Designing a minibinder against the C-deglycosylation enzyme beta subunit

The site on this Actinomycetes C-deglycosylation enzyme beta subunit poses a problem of mixed chemistry. Its loops carry aromatic and aliphatic side chains among arginines, an aspartate and exposed backbone groups, so a binder has to cover greasy surface without stranding the polar atoms beside it.

Target sequence: MIPDRIIEQGTLTAHGGRASVEVRLPWYRALPASCISGAKLSIDGVEAPADSLRWRMNGEEFTFADMKTNTQQWWFPTDSAVLSGDVSVDAGEHEVRVDLELYIPYIIISDDSSADSVLHIEEHDTKTMEVAA

Starting minibinder, 86 residues: MKVKRFDTLESLKKYLDEIDPDFNPVKEHLEDPSKYKFEPYADGGEQISIPFFSPDIPYAFINIGKDGKAEILEVEKELFELLINQ

A model of the two together, with the target as the first chain:
Amino acid sequence: MIPDRIIEQGTLTAHGGRASVEVRLPWYRALPASCISGAKLSIDGVEAPADSLRWRMNGEEFTFADMKTNTQQWWFPTDSAVLSGDVSVDAGEHEVRVDLELYIPYIIISDDSSADSVLHIEEHDTKTMEVAA
Amino acid sequence: MKVKRFDTLESLKKYLDEIDPDFNPVKEHLEDPSKYKFEPYADGGEQISIPFFSPDIPYAFINIGKDGKAEILEVEKELFELLINQ
């Protein structure tokens, strides 16, 4: 797994009570949006409300509810996505934390064919940066 | 694990020539796709799995996006073998 590569350094932006950061896939190969099963965004320990989170990739923006059924849009290791949420950020240096949950449907960890037989990955990253202009 | 990123396929190829002028797995794969394990992504990118990548980092994945961006993901042997055997 690639835990410390999630947050792209220097990509924190803020506008209108929302913050955004670019994120990279912490997995060795591409996954569809339905496999990006959860996220959290926190700035200086303040977590954006879950229902305020938006995910932007491939030129489109999604809620996480929309992502659950999206098998057509893929996140590539070579591409950034944008995670945004309702948190106000002042000028200056901030601590940014992103948590991601990934569902890896092609790695079977049990022979019993249950839903629990598929690998789930929880990763986080924390970086300090100034708000970009 | 370590990641090295490239804005263009040309810069990836140049880097590989610099670390080992006698071994460029991207060029070898392009000449003969049966060399190194190829895995296409859904949107047209590709992954190449490379054993014995360098003397100090024996295993790697190379991700190449359809826009020419690329990365080298350097991996320890045990993790590499786990990932390619799924």
């Amino acid at each position: 797994m690639i835990p410390d590569r999630i947050i792209e350094q220097g990509t924190l932006t803020a506008h209108g009570g929302r913050a955004s950061v670019e994120v990279r896939l912490p997995w060795y190969r591409a996954l569809p949006a339905s496999c990006i099963s959860g996220a959290k965004l926190s700035i200086d320990g303040v977590e954006a409300p879950a229902d305020s989170l938006r995910w932007r990739m491939n030129g489109e923006e999604f809620t996480f509810a929309d992502m659950k059924t999206n098998t057509q849009q893929w996140w590539f290791p070579t591409d950034s996505a944008v995670l945004s949420g309702d948190v106000s950020v002042d000028a200056g240096e901030h601590e940014v934390r992103v948590d991601l949950e990934l569902y890896i449907p092609y790695i079977i960890i049990s022979d019993d064919s249950s839903a629990d037989s598929v690998l789930h990955i929880e990763e986080h990253d924390t970086k300090t940066m100034e708000v970009a202009a | 694990m370590k990641v090295k990123r490239f804005d263009t396929l040309e810069s990836l190829k140049k880097y590989l020539d610099e670390i080992d002028p006698d071994f460029n797995p991207v060029k070898e794969h392009l000449e003969d796709p049966s060399k190194y394990k190829f895995e296409p992504y859904a949107d047209g990118g590709e992954q190449i799995s490379i054993p014995f990548f360098s003397p100090d980092i024996p295993y790697a994945f190379i991700n190449i996006g359809k826009d020419g961006k690329a990365e080298i993901l350097e991996v320890e042997k045990e993790l590499f073998e786990l990932l390619i055997n799924q």

Every structure and outcome here was computed by structure prediction, and binding was never measured. Each trial mutated the best design so far, called the reference, and was compared with it.

Trial 1. N to F at position 63 underperformed the starting design in silico. Binder N63, on strand 4, had hydrogen bonded to the backbone of target Y28 and rested against target P77. Phenylalanine is much bulkier and cannot make that bond, which may be why the variant could not be placed reliably on the target.

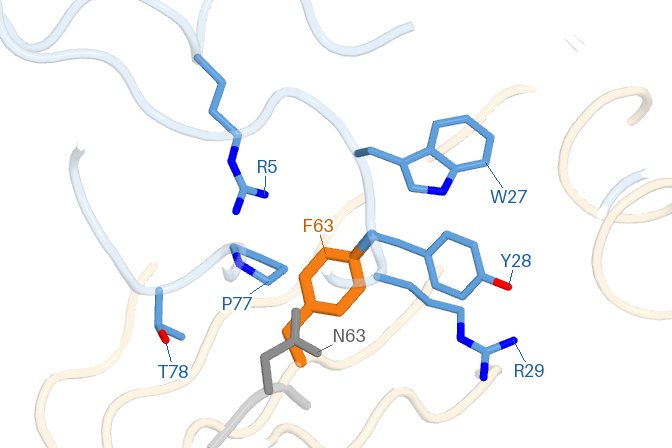
N to F at position 63, with the old side chain in gray, the new one in orange and target residues, including Y28 and P77, in blue. Each close-up shows one of several predicted models, with close polar atoms joined by dashes; a bond that most other predictions lack is treated as absent in the text.

Trial 2. E to Y at position 39, with A to W at position 42, was expected to reduce affinity. Binder E39, on strand 2, had formed a salt bridge with target R29, while A42 in the following loop only grazed target F76. No dependable binding mode emerged, so the lost charge and the added bulk could not be told apart as causes.

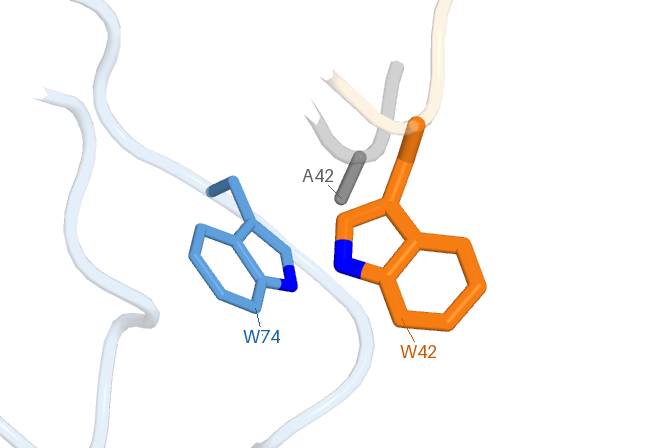
A to W at position 42, shown with target W74.

Trial 3. E to Q at position 71 and L to S at position 83 together underperformed in silico. Binder E71, on strand 5, had paired with target R5 and R24, and L83 on helix 3 had lain against target W27 and Y28. The variant's placement was uncertain. Neutralizing the acid, stripping away the hydrophobic side chain or both could have been responsible.

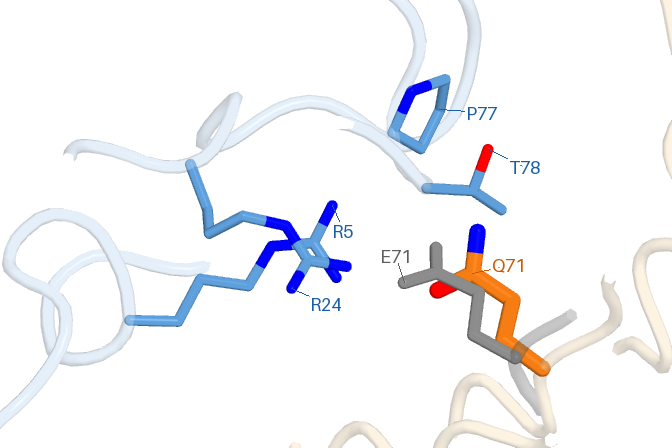
E to Q at position 71, overlaid on the earlier design's pose, with target R5, R24, P77 and T78.

Trial 4. D to N at both positions 43 and 67 was expected to enhance affinity. Both sat in binder loops. N43 leaned on target F76 just as the aspartate had, whereas N67 made no consistent contact where D67 had been close to target D79. A like-charge approach between binder R5 and target R5 also disappeared. Reduced repulsion was a plausible explanation, although neither mutation was tested alone. The pair was carried forward as the new reference.

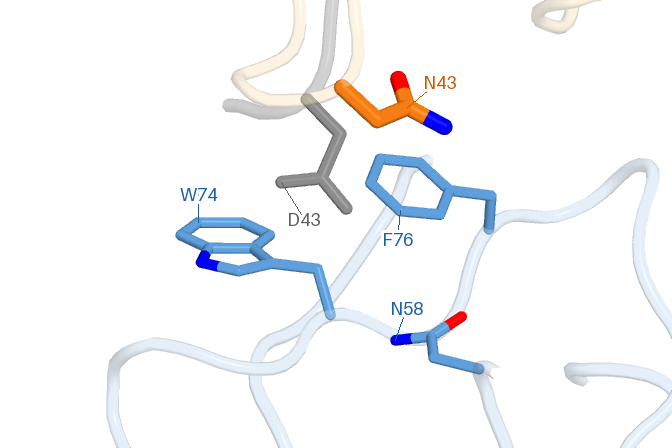
D to N at position 43, with target N58, W74 and F76.

Trial 5. N to F at position 63, now on the new reference, underperformed by a wide margin in silico. The asparagine's hydrogen bond to the target Y28 backbone was again sacrificed, and again no trustworthy complex was predicted. This suggested that the position needed a compact polar side chain in either background.

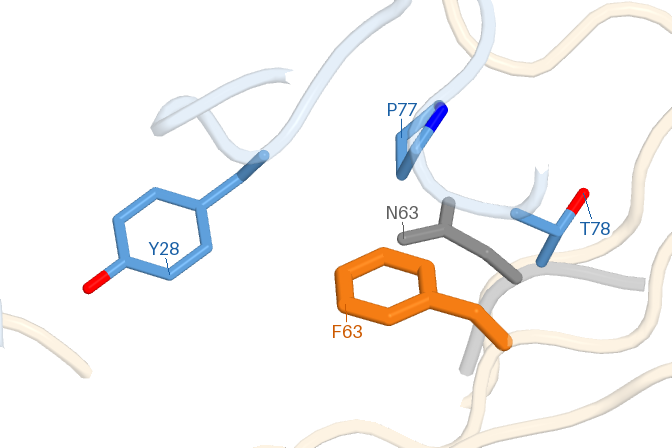
N to F at position 63, beside target Y28, P77 and T78.

Trial 6. N to F at position 63, combined with L to I at position 79, was expected to reduce affinity sharply. Binder L79, on helix 3, had contacted target M1, and N63 had held the target Y28 backbone. The variant had no reliable placement. Since F63 alone had done similar damage, the isoleucine evidently offered no rescue, and its own effect remained unknown.

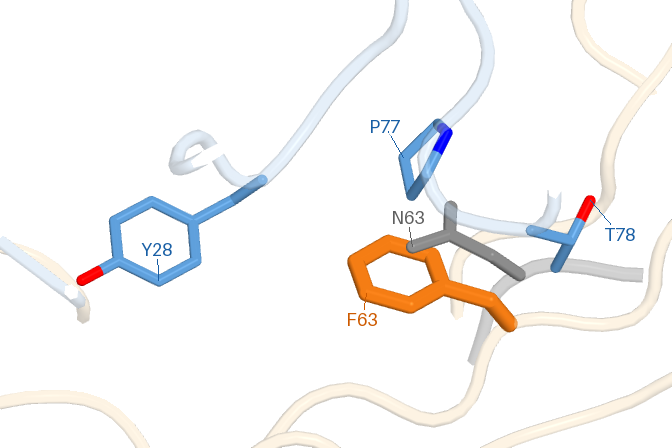
N to F at position 63, with target Y28, P77 and T78 drawn around it.

Trial 7. P to V at position 40, with E to K at position 46, underperformed in silico. Neither original residue, on strands 2 and 3 respectively, had made a lasting target contact. V40 now met target A30 and W74, and K46 brushed target F76. However, the binder shifted, its E39 lost the salt bridge to target R29, and its Y41 left target R29 and A30. The new packing apparently did not repay that rearrangement.

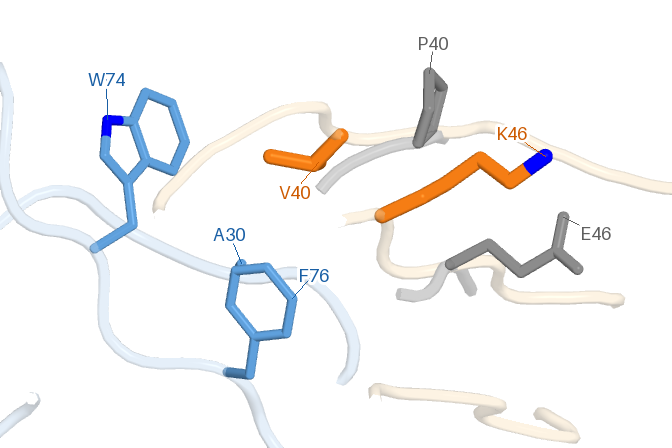
P to V at position 40 and E to K at position 46, with the old binder overlaid on the new pose near target A30, W74 and F76.

Trial 8. E to D at position 39 and Y to H at position 41 together underperformed badly in silico. On strand 2, binder E39 had reached target R29, and Y41 had spread across target R29, A30 and F76. The variant could not be positioned with confidence. Aspartate has a shorter reach and histidine a smaller, more polar ring, so either might have loosened this edge of the interface.

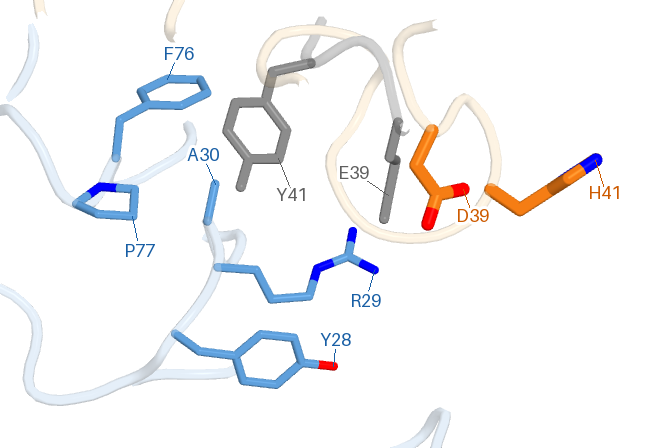
Y to H at position 41 and E to D at position 39, overlaid on the earlier design's pose, with target residues including R29, A30 and F76.

Trial 9. A to P at position 42, with E to K at position 46, was expected to enhance affinity greatly. Where A42 had lacked a consistent contact, P42 settled against target W74, while K46 only skimmed target F76. Proline sits well on aromatic rings and may also have stiffened the binder loop. It was the likelier contributor, since K46 had also appeared in trial 7, but the charge reversal could have helped here. The salt bridge from binder E39 to target R29 vanished, so it appeared dispensable. Both mutations entered the reference.

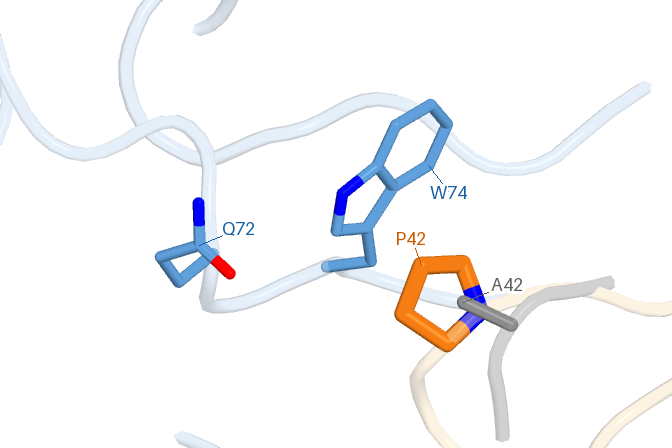
A to P at position 42, with target Q72 and W74.

Trial 10. I to M at position 64 performed about level with the reference in silico and was not kept. This strand 4 residue made only glancing contact with target F76 before and after, so exchanging one sizeable hydrophobic side chain for another changed little at the interface.

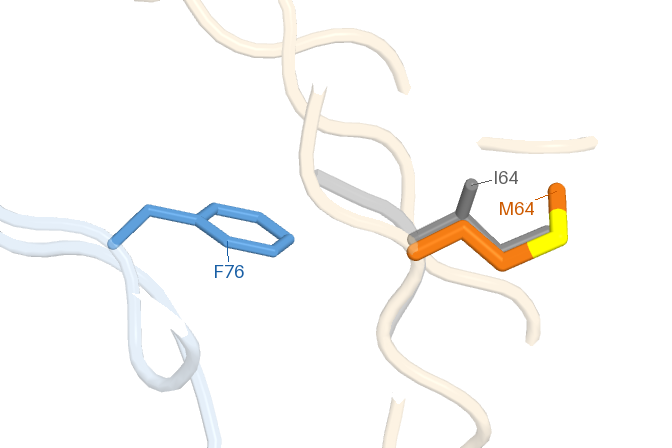
I to M at position 64, beside target F76.

Trial 11. I to S at position 64 was expected to reduce affinity substantially. The slight contact with target F76 persisted, and binder V3 lost its packing against target I2, which hardly explained so large a drop. Given that methionine was tolerated, position 64 may have needed hydrophobic bulk to support the binder's own fold.

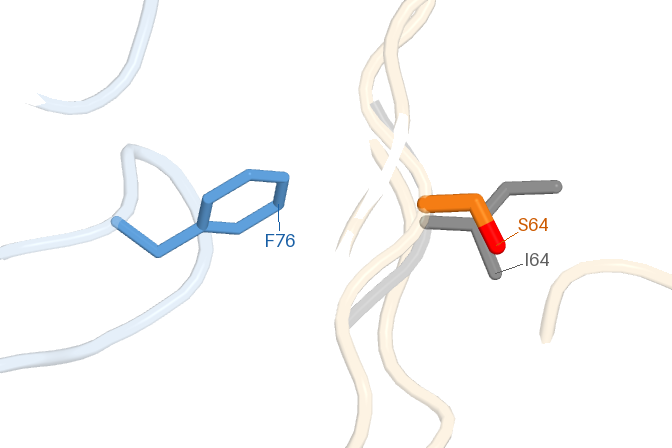
I to S at position 64, beside target F76.

Trial 12. R to W at position 5 outperformed the reference in silico. On strand 1, the binder's arginine had formed a salt bridge with target E8 but also sat near the like charge of target R24. Tryptophan instead lay against target R24 and T78, probably turning repulsion into favorable contact between an aromatic ring and an arginine. Elsewhere, binder L83 exchanged target W27 for target M1, and binder E71 moved off target P77. W5 was carried forward in the reference.

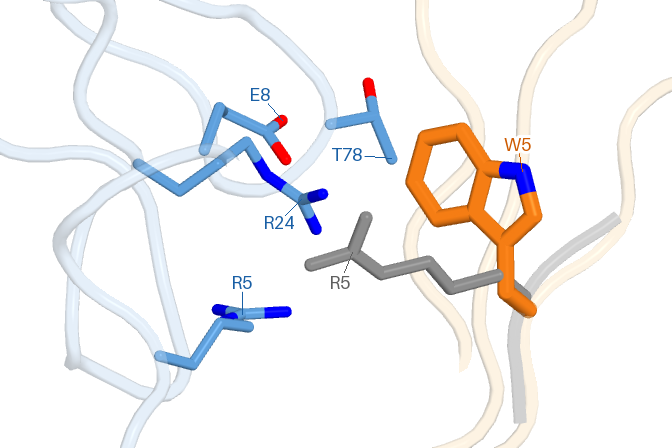
R to W at position 5, with target R5, E8, R24 and T78.

Trial 13. K to R at position 46, with E to A at position 71, underperformed severely in silico. Binder K46 had scarcely reached target F76, whereas E71 had bridged to target R5 and R24 and touched target T78. No convincing complex was predicted. Loss of the acid was the more likely cause, in line with trial 3, although neither trial isolated it.

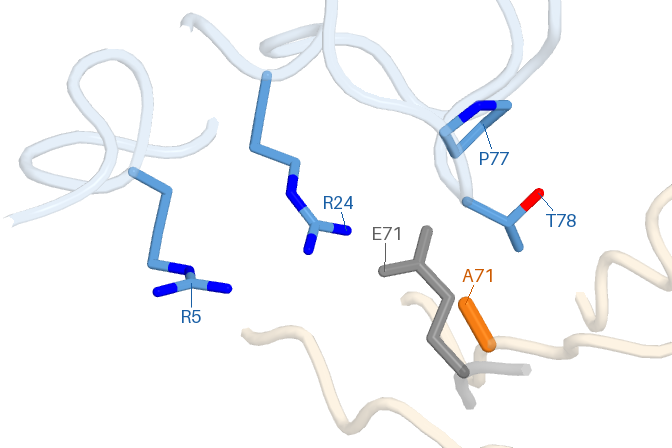
E to A at position 71, with target R5, R24, P77 and T78.

Trial 14. Y to Q at position 41 and L to R at position 73 were together expected to reduce affinity greatly. Binder Y41 had hydrogen bonded to target R29 and covered target R29, A30, W74 and F76, of which glutamine kept only F76. On strand 5, R73 retained the leucine's contact with target Y28 and added hydrogen bonds to the backbone of target L25 and W27. The binder shifted, and its P42 moved from target W74 to F76. The added polar bonds seemingly could not replace the aromatic packing.

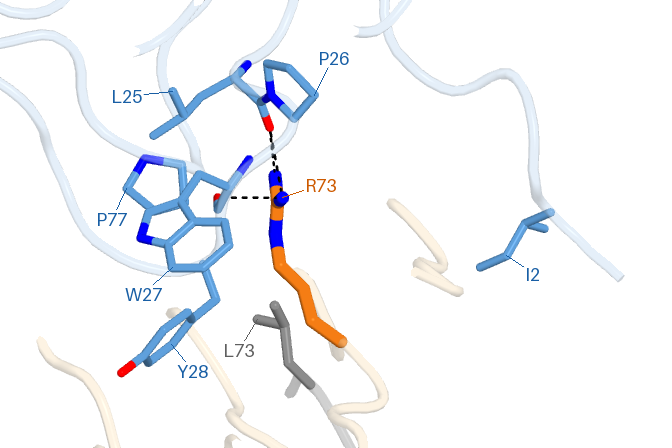
L to R at position 73, with target residues including L25, W27 and Y28.

Trial 15. G to S at position 65, with A to L at position 70, underperformed heavily in silico. Binder G65, on strand 4, had lightly touched target F76 and T78, and A70 on strand 5 had just reached target T78. Larger side chains may have crowded the interface, but the variant's placement was too uncertain to show this.

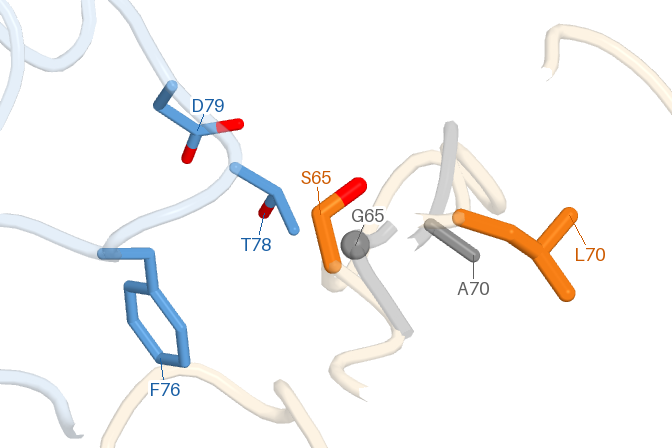
G to S at position 65 and A to L at position 70, with target F76, T78 and D79.

Trial 16. N to D at position 43, with Q to R at position 47, was expected to reduce affinity markedly. In this reference, binder N43 hydrogen bonded to target D79, and Q47 on strand 3 to the target Y28 backbone. D43 made no stable contact, while R47 turned to target F76 and formed a salt bridge with target D79. Binder Y41 also lost its hydrogen bond to target R29, and P42 left target W74. The new ion pair apparently counted for less than the interactions that disappeared.

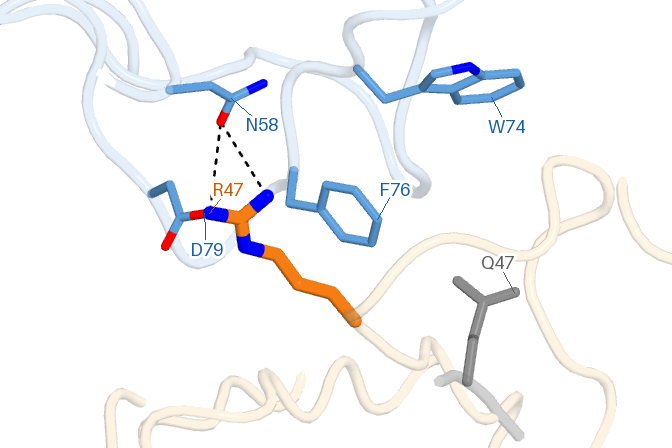
Q to R at position 47, with the old binder overlaid on the new pose near target N58, W74, F76 and D79.

The best design overall came from trial 12 and carried R to W at position 5, A to P at position 42, D to N at positions 43 and 67, and E to K at position 46. It far outperformed the starting design in silico, and its interface was predicted with confidence.

Final sequence: MKVKWFDTLESLKKYLDEIDPDFNPVKEHLEDPSKYKFEPYPNGGKQISIPFFSPDIPYAFINIGKNGKAEILEVEKELFELLINQ

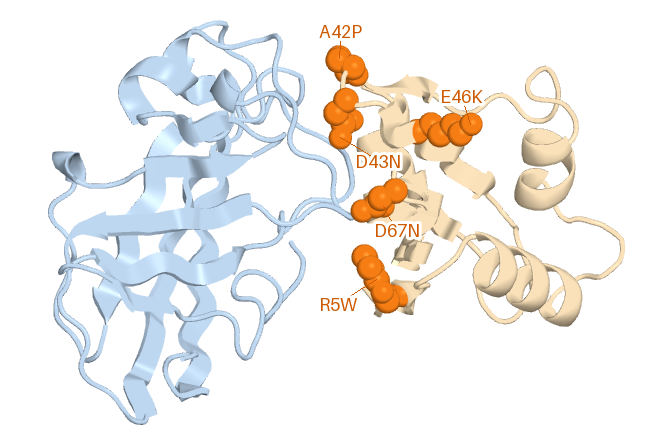
The whole final complex, with the target in pale blue, the binder in pale orange and side chains that differ from the start as orange spheres.

Against this target, the predictions favored rings at the binder's contact points: tryptophan at position 5 against target R24, tyrosine at 41 across target R29, A30, W74 and F76, and proline at 42 on target W74. They also favored amides at 47 and 63 for the target Y28 backbone, glutamate at 71 for target R5 and R24, and neutral residues at 43 and 67 near target D79. Binder F61, L73 and L83 supplied hydrophobic cover for target Y28.

Single mutations argued most clearly against phenylalanine at binder position 63 and serine at 64. Paired mutations suggested, less firmly, avoiding loss of the acid at 71, a smaller side chain at 41, added bulk at 65 and 70, and new contacts gained at the expense of the packing around 41 and 42.